The target is a DUF2795 domain-containing protein from Micromonosporaceae: MAVTDDLRELTEFLDAAYDAQERLSSGDLQRRAIAADLPAEALTRIDALPEGEYAQDEATEALRSL

The starting binder is a nanobody, numbered sequentially along its chain: QWQLVESGGGLVQAGGSLRLSCTASGFTLSNYHVGWYRQTAGNEREWVAIITFDGRTLYADSVKGRFTISRDNAKNTVYLQMNSLKPEDTAVYYCAARLPLQRGDEHWGQGTPVTVSS

Modelled complex:
Amino acid sequence: MAVTDDLRELTEFLDAAYDAQERLSSGDLQRRAIAADLPAEALTRIDALPEGEYAQDEATEALRSL
Amino acid sequence: QWQLVESGGGLVQAGGSLRLSCTASGFTLSNYHVGWYRQTAGNEREWVAIITFDGRTLYADSVKGRFTISRDNAKNTVYLQMNSLKPEDTAVYYCAARLPLQRGDEHWGQGTPVTVSS
């Protein structure tokens, strides 16, 4: 239940974040997620991302595993 | 004084195995996200595997199914079990620890070199 809702909100967040940009850093994603006031479960997933640069599909895949 | 110390690196033939250790002193590693990263000469450091403070794991595609990250909180240590090693895995391996929500404030080890010969 909560995991499915968190993934939906993560997908919507990622769609918005990548609208004008192809790659974002883990730090950029975290800053944007905090600013977007995402639920705690989504913030926890984004916080766990390894340091790096992510295309949208890469970020989506990593966050689904976390 | 806090420290992270990697160990377990060395020379191994392709197809072999190594277990890397990352031991913390001066702080309690169980509260940290811990990651293994690797770097080859002339290239940027790349992440390999992470284990979160609460036990979730993520692996780079290049190592999935071959590497396993684990944590032993009683020994204040995180391990990277590396099986089916390939020459492409040759690198210096680093562990890094970061508290949740403290991105940018990582504790880094000094690195342990791994060479996989064909």
């Amino acid at each position: 239940m909560a995991v499915t809702d968190d993934l939906r909100e993560l997908t919507e967040f990622l769609d918005a974040a990548y609208d004008a940009q192809e790659r974002l850093s883990s730090g950029d994603l975290q800053r944007r997620a905090i600013a977007a006031d995402l639920p705690a479960e989504a913030l926890t997933r984004i916080d766990a991302l390894p340091e790096g640069e992510y295309a949208q599909d890469e970020a989506t895949e990593a966050l689904r595993s976390l | 004084q806090w420290q992270l110390v990697e160990s377990g690196g060395g020379l191994v033939q392709a197809g072999g195995s190594l277990r890397l250790s990352c031991t913390a002193s001066g702080f309690t590693l169980s509260n940290y996200h811990v990651g293994w990263y690797r770097q080859t000469a002339g290239n940027e450091r790349e992440w390999v595997a992470i284990i979160t403070f609460d036990g979730r794991t993520l692996y780079a595609d290049s190592v999935k199914g071959r590497f396993t990250i684990s944590r032993d909180n009683a020994k204040n240590t995180v391990y990277l079990q590396m099986n089916s090693l390939k020459p492409e895995d040759t690198a210096v391996y680093y562990c890094a620890a970061r508290l949740p929500l403290q991105r940018g404030d990582e504790h880094w080890g000094q690195g342990t070199p791994v060479t996989v010969s064909s």

All structures and effects described here are computed predictions, not measurements.

What does Arg56Thr + Leu101Ile do to the starting design? The binder's Arg56, in CDR2, hydrogen-bonds to the backbone of target Leu66, while its Leu101, in CDR3, rests against target Asp47 and makes a backbone hydrogen bond to it. The result is a large predicted loss. The variant cannot be placed reliably on the target, and neither mutation can be blamed separately.

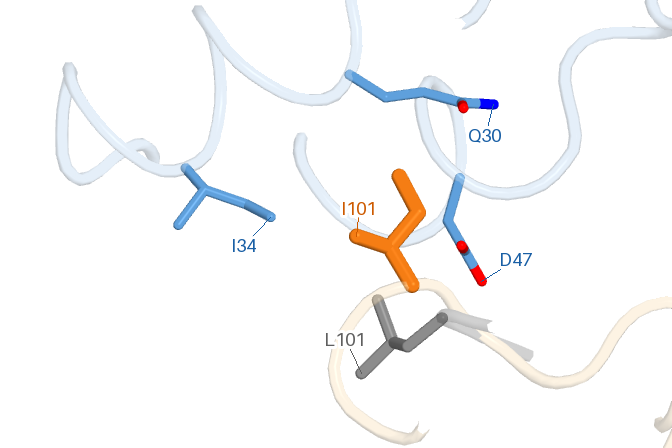
Leu101Ile near target Gln30, Ile34 and Asp47, with the old side chain in gray, the new one in orange and target residues in blue. Only one of the repeated predictions is pictured each time, with dashes for its possible hydrogen bonds; only those that persist from model to model count as bonds in the text.

How does Arg56Tyr fare, putting an aromatic ring in place of the arginine that bonds to target Leu66? It is predicted to impair binding. Tyrosine only grazes target Ser65 and Leu66, and the binder's His33 loses its hydrogen bond to target Asp47. The rigid ring probably cannot reach the target backbone as the long, flexible arginine does.

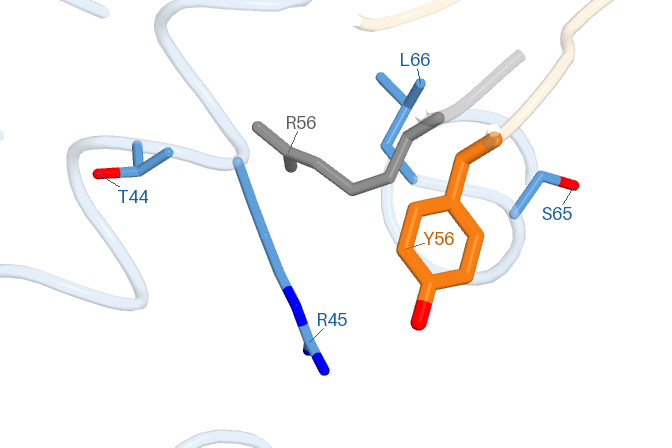
Arg56Tyr beside target Thr44, Arg45, Ser65 and Leu66.

What follows from Leu58Trp, which enlarges a CDR2 residue nestled against target Pro50, Ala62 and Leu66? The calculation strongly disfavors it and finds no dependable binding arrangement. A reasonable inference is that tryptophan is too bulky for this small nonpolar patch.

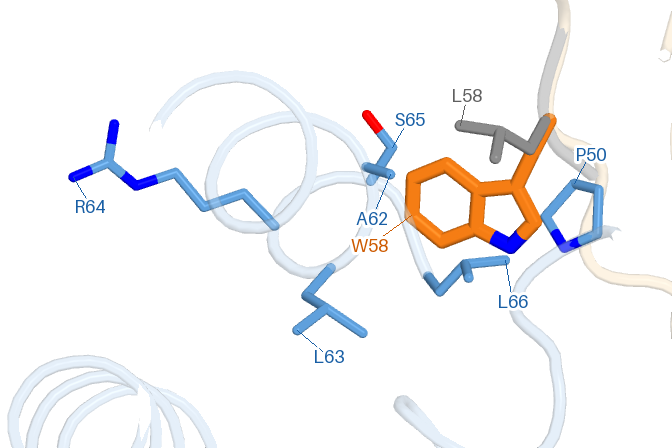
Leu58Trp laid onto the earlier design's pose, with target Pro50 and Ala62 through Leu66.

How does the same target patch of Pro50, Ala62 and Leu66 respond to Leu58Met? The predicted effect is negative, though milder than with tryptophan, and the binder's placement is uncertain. Methionine is nonpolar and similar in size to leucine, which suggests that leucine's branched shape also matters.

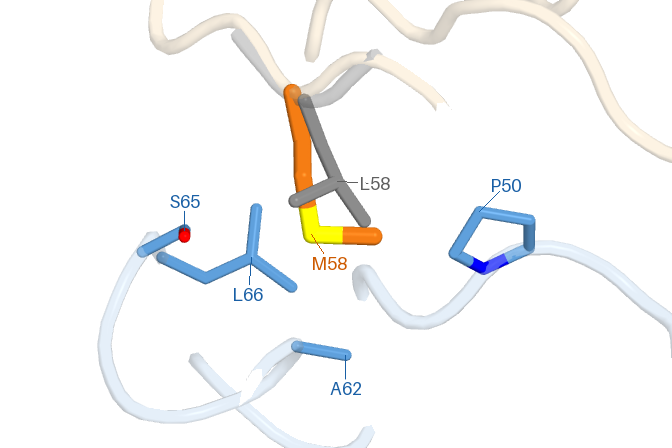
Leu58Met among target Pro50, Ala62, Ser65 and Leu66.

What about Leu58Asn, which offers that patch a branched but polar side chain? This brings a large predicted loss, with no trustworthy model of the complex. Burying an amide costs it its hydrogen bonds to water, and a nonpolar surface probably offers little in return. Leucine stays.

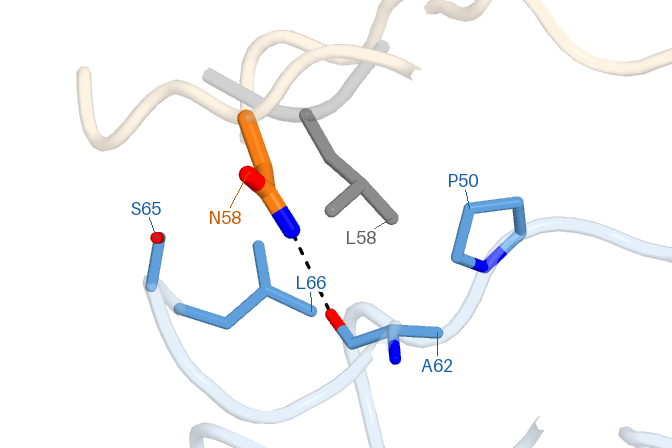
Leu58Asn with target Pro50, Ala62, Ser65 and Leu66.

What is the effect of Arg98Val in CDR3, where arginine forms a salt bridge with target Asp47 and hydrogen-bonds to its backbone? The mutation is predicted to be very harmful. The new contacts cannot be read with confidence, but a short, uncharged valine can supply neither interaction, which likely explains the loss.

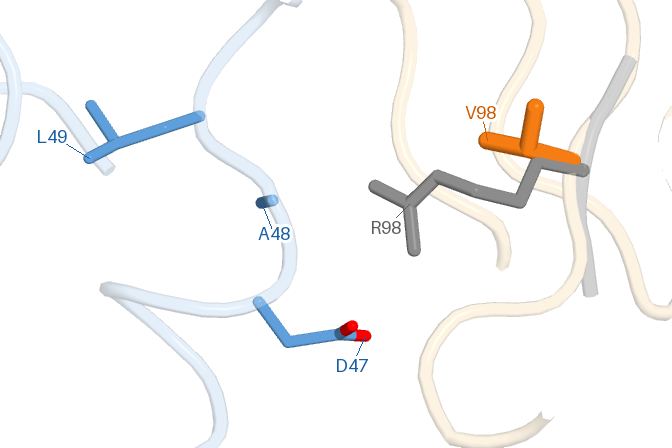
Arg98Val laid onto the earlier design's pose, near target Asp47, Ala48 and Leu49.

How does Leu101His perform, given that the leucine lies against target Asp47 and bonds to it through the binder's backbone? It is predicted to impair binding severely, and the binder finds no clear position. Histidine has the same backbone atoms, so the side chain appears to matter: a polar ring may fit poorly or unsettle the loop.

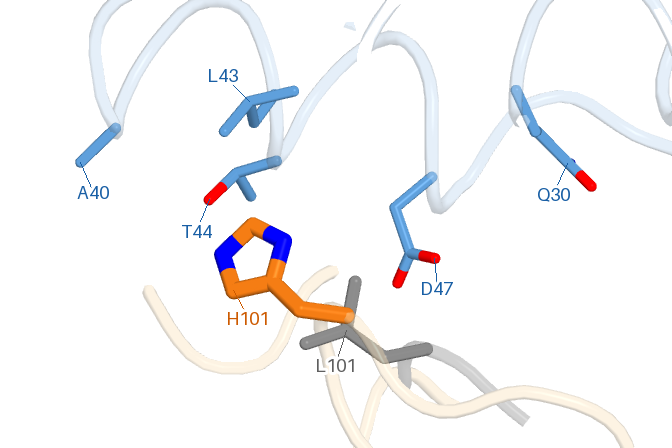
Leu101His near target Gln30, Ala40, Leu43, Thr44 and Asp47.

What happens with Ile50Leu + Leu101Val, which keeps both positions nonpolar? The binder's Ile50, in CDR2, touches target Ala48 and Pro50, and its Leu101 meets target Asp47. The pair is strongly disfavored by the calculation, leaving the start as the running best. No reliable complex emerges. Altered branching may spoil the fit at either site, but this variant cannot say which.

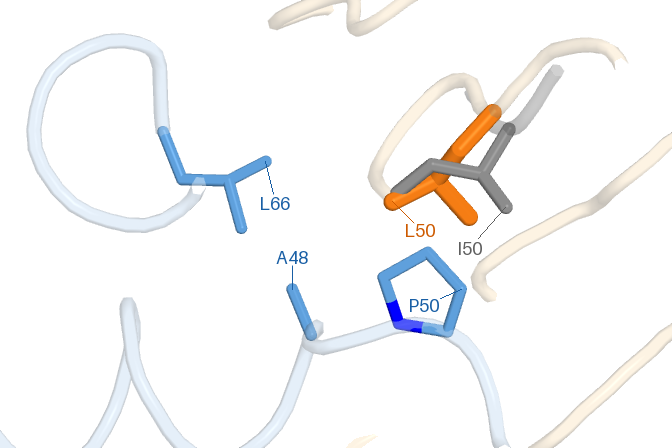
Ile50Leu beside target Ala48, Pro50 and Leu66.

What does Arg56Leu do, replacing the hydrogen bond donor to target Leu66 with a hydrocarbon? It gives a predicted loss. The new leucine does lie against target Leu66, but nonpolar contact apparently does not make up for arginine's reach and polar tip.

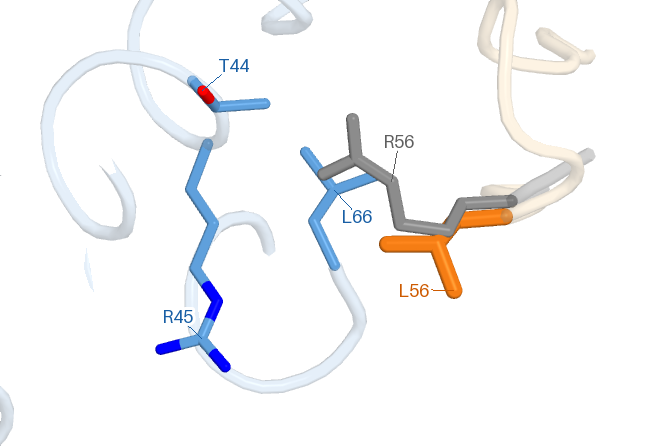
Arg56Leu with target Thr44, Arg45 and Leu66.

What comes of Glu106Asn in CDR3, where the binder's glutamate sits close to the similarly charged target Glu51? It gives a predicted gain and becomes the running best. Asn106 hydrogen-bonds to target Glu51, so the likely benefit is an attraction in place of a repulsion. Elsewhere, binder Trp47 gains a hydrogen bond to target Tyr54, and binder Arg103 loses one to target Gln30.

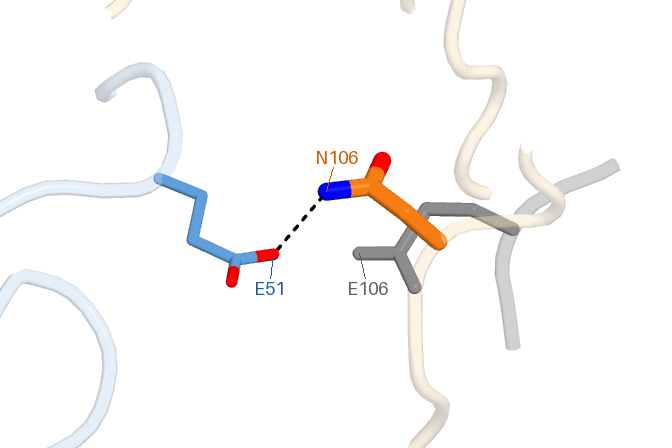
Glu106Asn next to target Glu51.

With Asn106 carried forward, how does Arg56Phe fare in place of the arginine that bonds to the backbone of target Leu66? The predicted effect is strongly negative, and the binding geometry is unresolved. Phenylalanine's side chain has neither a charge nor a hydrogen bond donor, either of which may matter here.

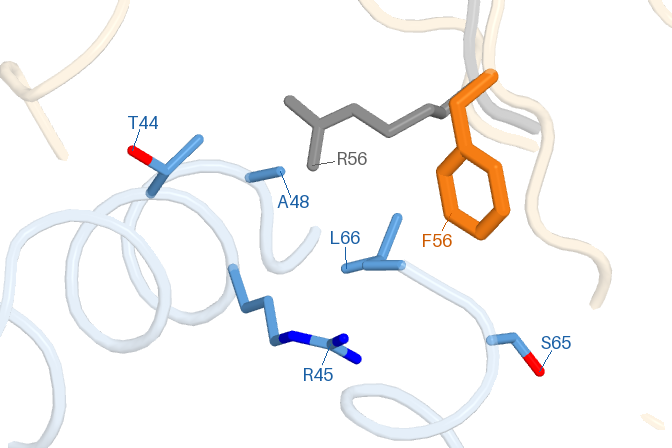
Arg56Phe laid onto the earlier design's pose, with target Thr44, Arg45, Ala48, Ser65 and Leu66.

What does Asn106Arg do, placing a positive charge where asparagine hydrogen-bonds to target Glu51? It is predicted to be harmful relative to the running best. Yet the arginine lies against target Glu51 and forms a salt bridge with it, and binder Ile50 picks up contact with target Ala48. These contacts do not explain the loss, a reminder that an added salt bridge need not improve a design.

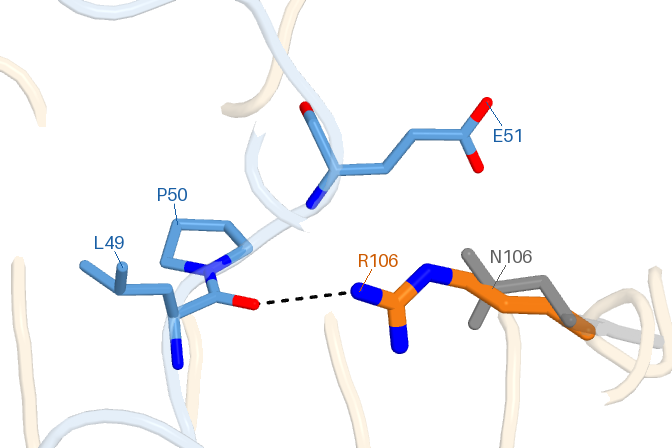
Asn106Arg near target Leu49, Pro50 and Glu51.

How does His33Tyr + Thr57Asn compare? The binder's His33, in CDR1, hydrogen-bonds to target Asp47 and touches Ala48, while its Thr57, in CDR2, just brushes target Ser65. The pair is predicted to improve binding and joins Asn106 in the running best. Tyr33 keeps both of histidine's interactions and also presses against target Asp47, whereas Asn57 only skims target Ser65 and Leu66. The larger ring may cover the surface better, but neither mutation is tested alone, so the credit belongs to the pair.

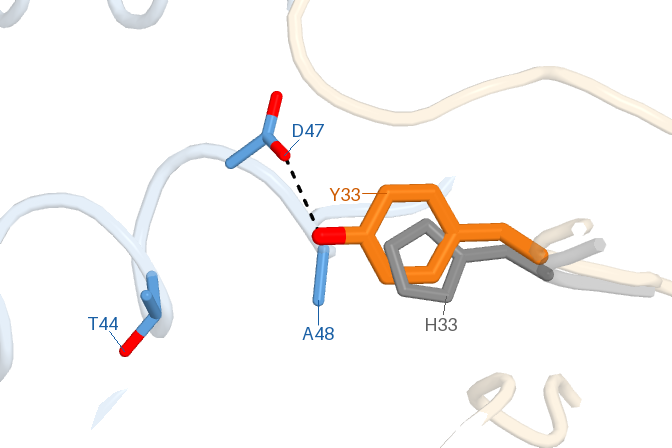
His33Tyr beside target Thr44, Asp47 and Ala48.

What results from Arg56Ser + Arg98Lys? In the running best, binder Arg56 has only glancing contact with target Thr44, Arg45, Ala48 and Leu66. Binder Arg98 forms a salt bridge with target Asp47 and hydrogen-bonds to the target backbone at Asp47 and Leu49. The outcome is a large predicted loss, without a credible bound structure. Lysine keeps the charge but may not reproduce the bonding of arginine's forked tip, although the serine could also be responsible.

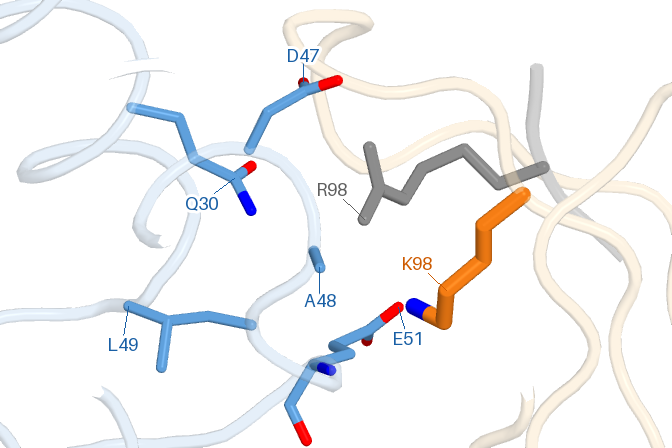
Arg98Lys laid onto the earlier design's pose, with target Gln30, Asp47, Ala48, Leu49 and Glu51.

How does Arg56Leu behave in this background, where the arginine only lightly touches target Thr44, Arg45, Ala48 and Leu66? The calculation strongly disfavors it, and this time the binder cannot be positioned with confidence. Such faint contacts do not account for so large an effect. A residue that looks loosely engaged in one model is not necessarily free to change.

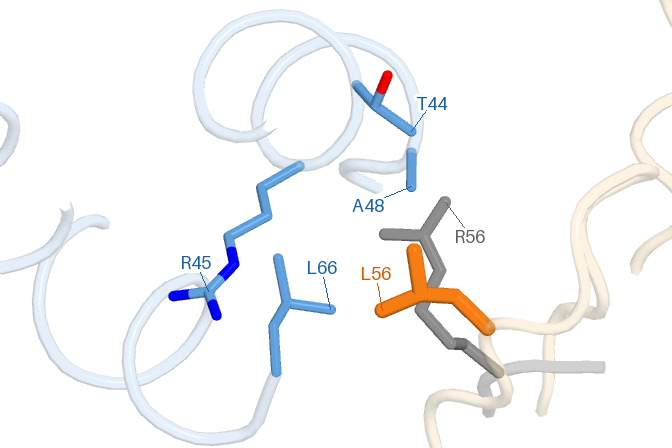
Arg56Leu near target Thr44, Arg45, Ala48 and Leu66.

What does Arg103Pro do in CDR3? This arginine begins with several polar contacts, including a salt bridge to target Glu51, but has no consistent partner in the running best. The mutation is predicted to be helpful and is kept. Pro103 settles against Gly27, Gln30, Arg31 and Ile34 on a target helix. Binder Asn106 gains close contact with target Glu51, while binder Arg98 loses its bond to the backbone of target Leu49. Proline's compact ring probably suits the helix surface and may also stiffen the loop.

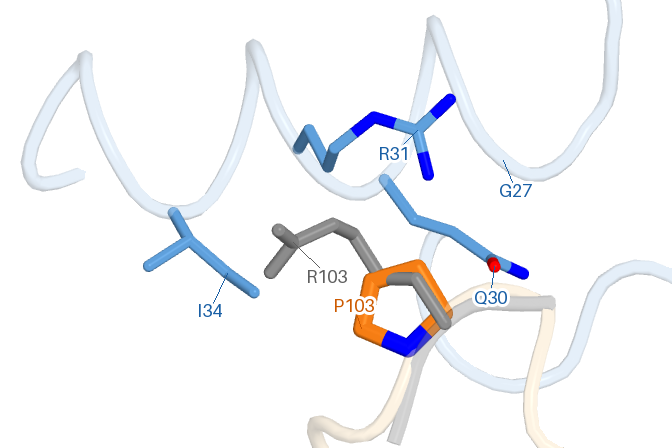
Arg103Pro with target Gly27, Gln30, Arg31 and Ile34.

The best design overall carries His33Tyr + Thr57Asn + Arg103Pro + Glu106Asn, with a confidently modelled interface and a large predicted gain over the start: QWQLVESGGGLVQAGGSLRLSCTASGFTLSNYYVGWYRQTAGNEREWVAIITFDGRNLYADSVKGRFTISRDNAKNTVYLQMNSLKPEDTAVYYCAARLPLQPGDNHWGQGTPVTVSS

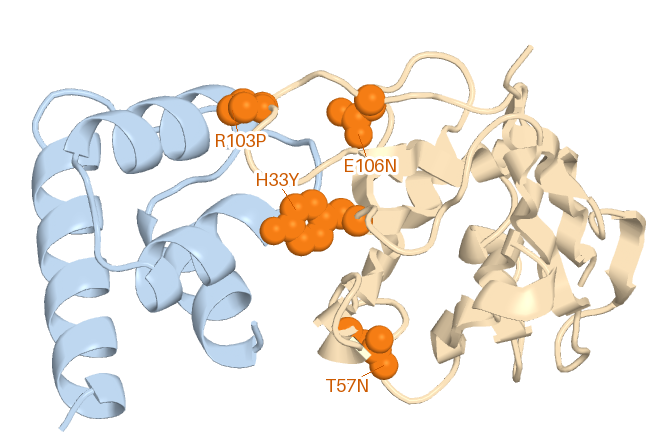
The whole final complex, with the target in pale blue, the binder in pale orange and side chains that differ from the start as orange spheres.

The predictions favor a binder that surrounds target Asp47 and Glu51 with polar partners. Binder Arg98 forms salt bridges with both. The binder's Tyr33 side chain and Leu101 backbone hydrogen-bond to target Asp47, while its Asn106 and framework Tyr37 bond to target Glu51, the latter to its backbone. At binder position 106, a neutral amide is preferred to either glutamate or arginine.

Around this polar center, the predictions favor closely fitted nonpolar side chains. The binder's Tyr37, Trp47, Ile50 and Leu58 gather on target Pro50, with Trp47 also bonding to target Tyr54 and Leu58 reaching target Ala62 and Leu66. In CDR3, Leu101 meets target Ile34 and Leu43, and a compact Pro103 covers the helix face from target Gly27 to Ile34. At binder position 56, arginine, which reaches the backbone of target Leu66, is favored over every replacement tried.

The binder changes to avoid, by these calculations, are a negative charge beside target Glu51, replacement of Arg56 or Arg98, a bulkier, unbranched or polar residue at position 58, and histidine at position 101. Even conservative swaps at positions 50 and 101 are disfavored when made together.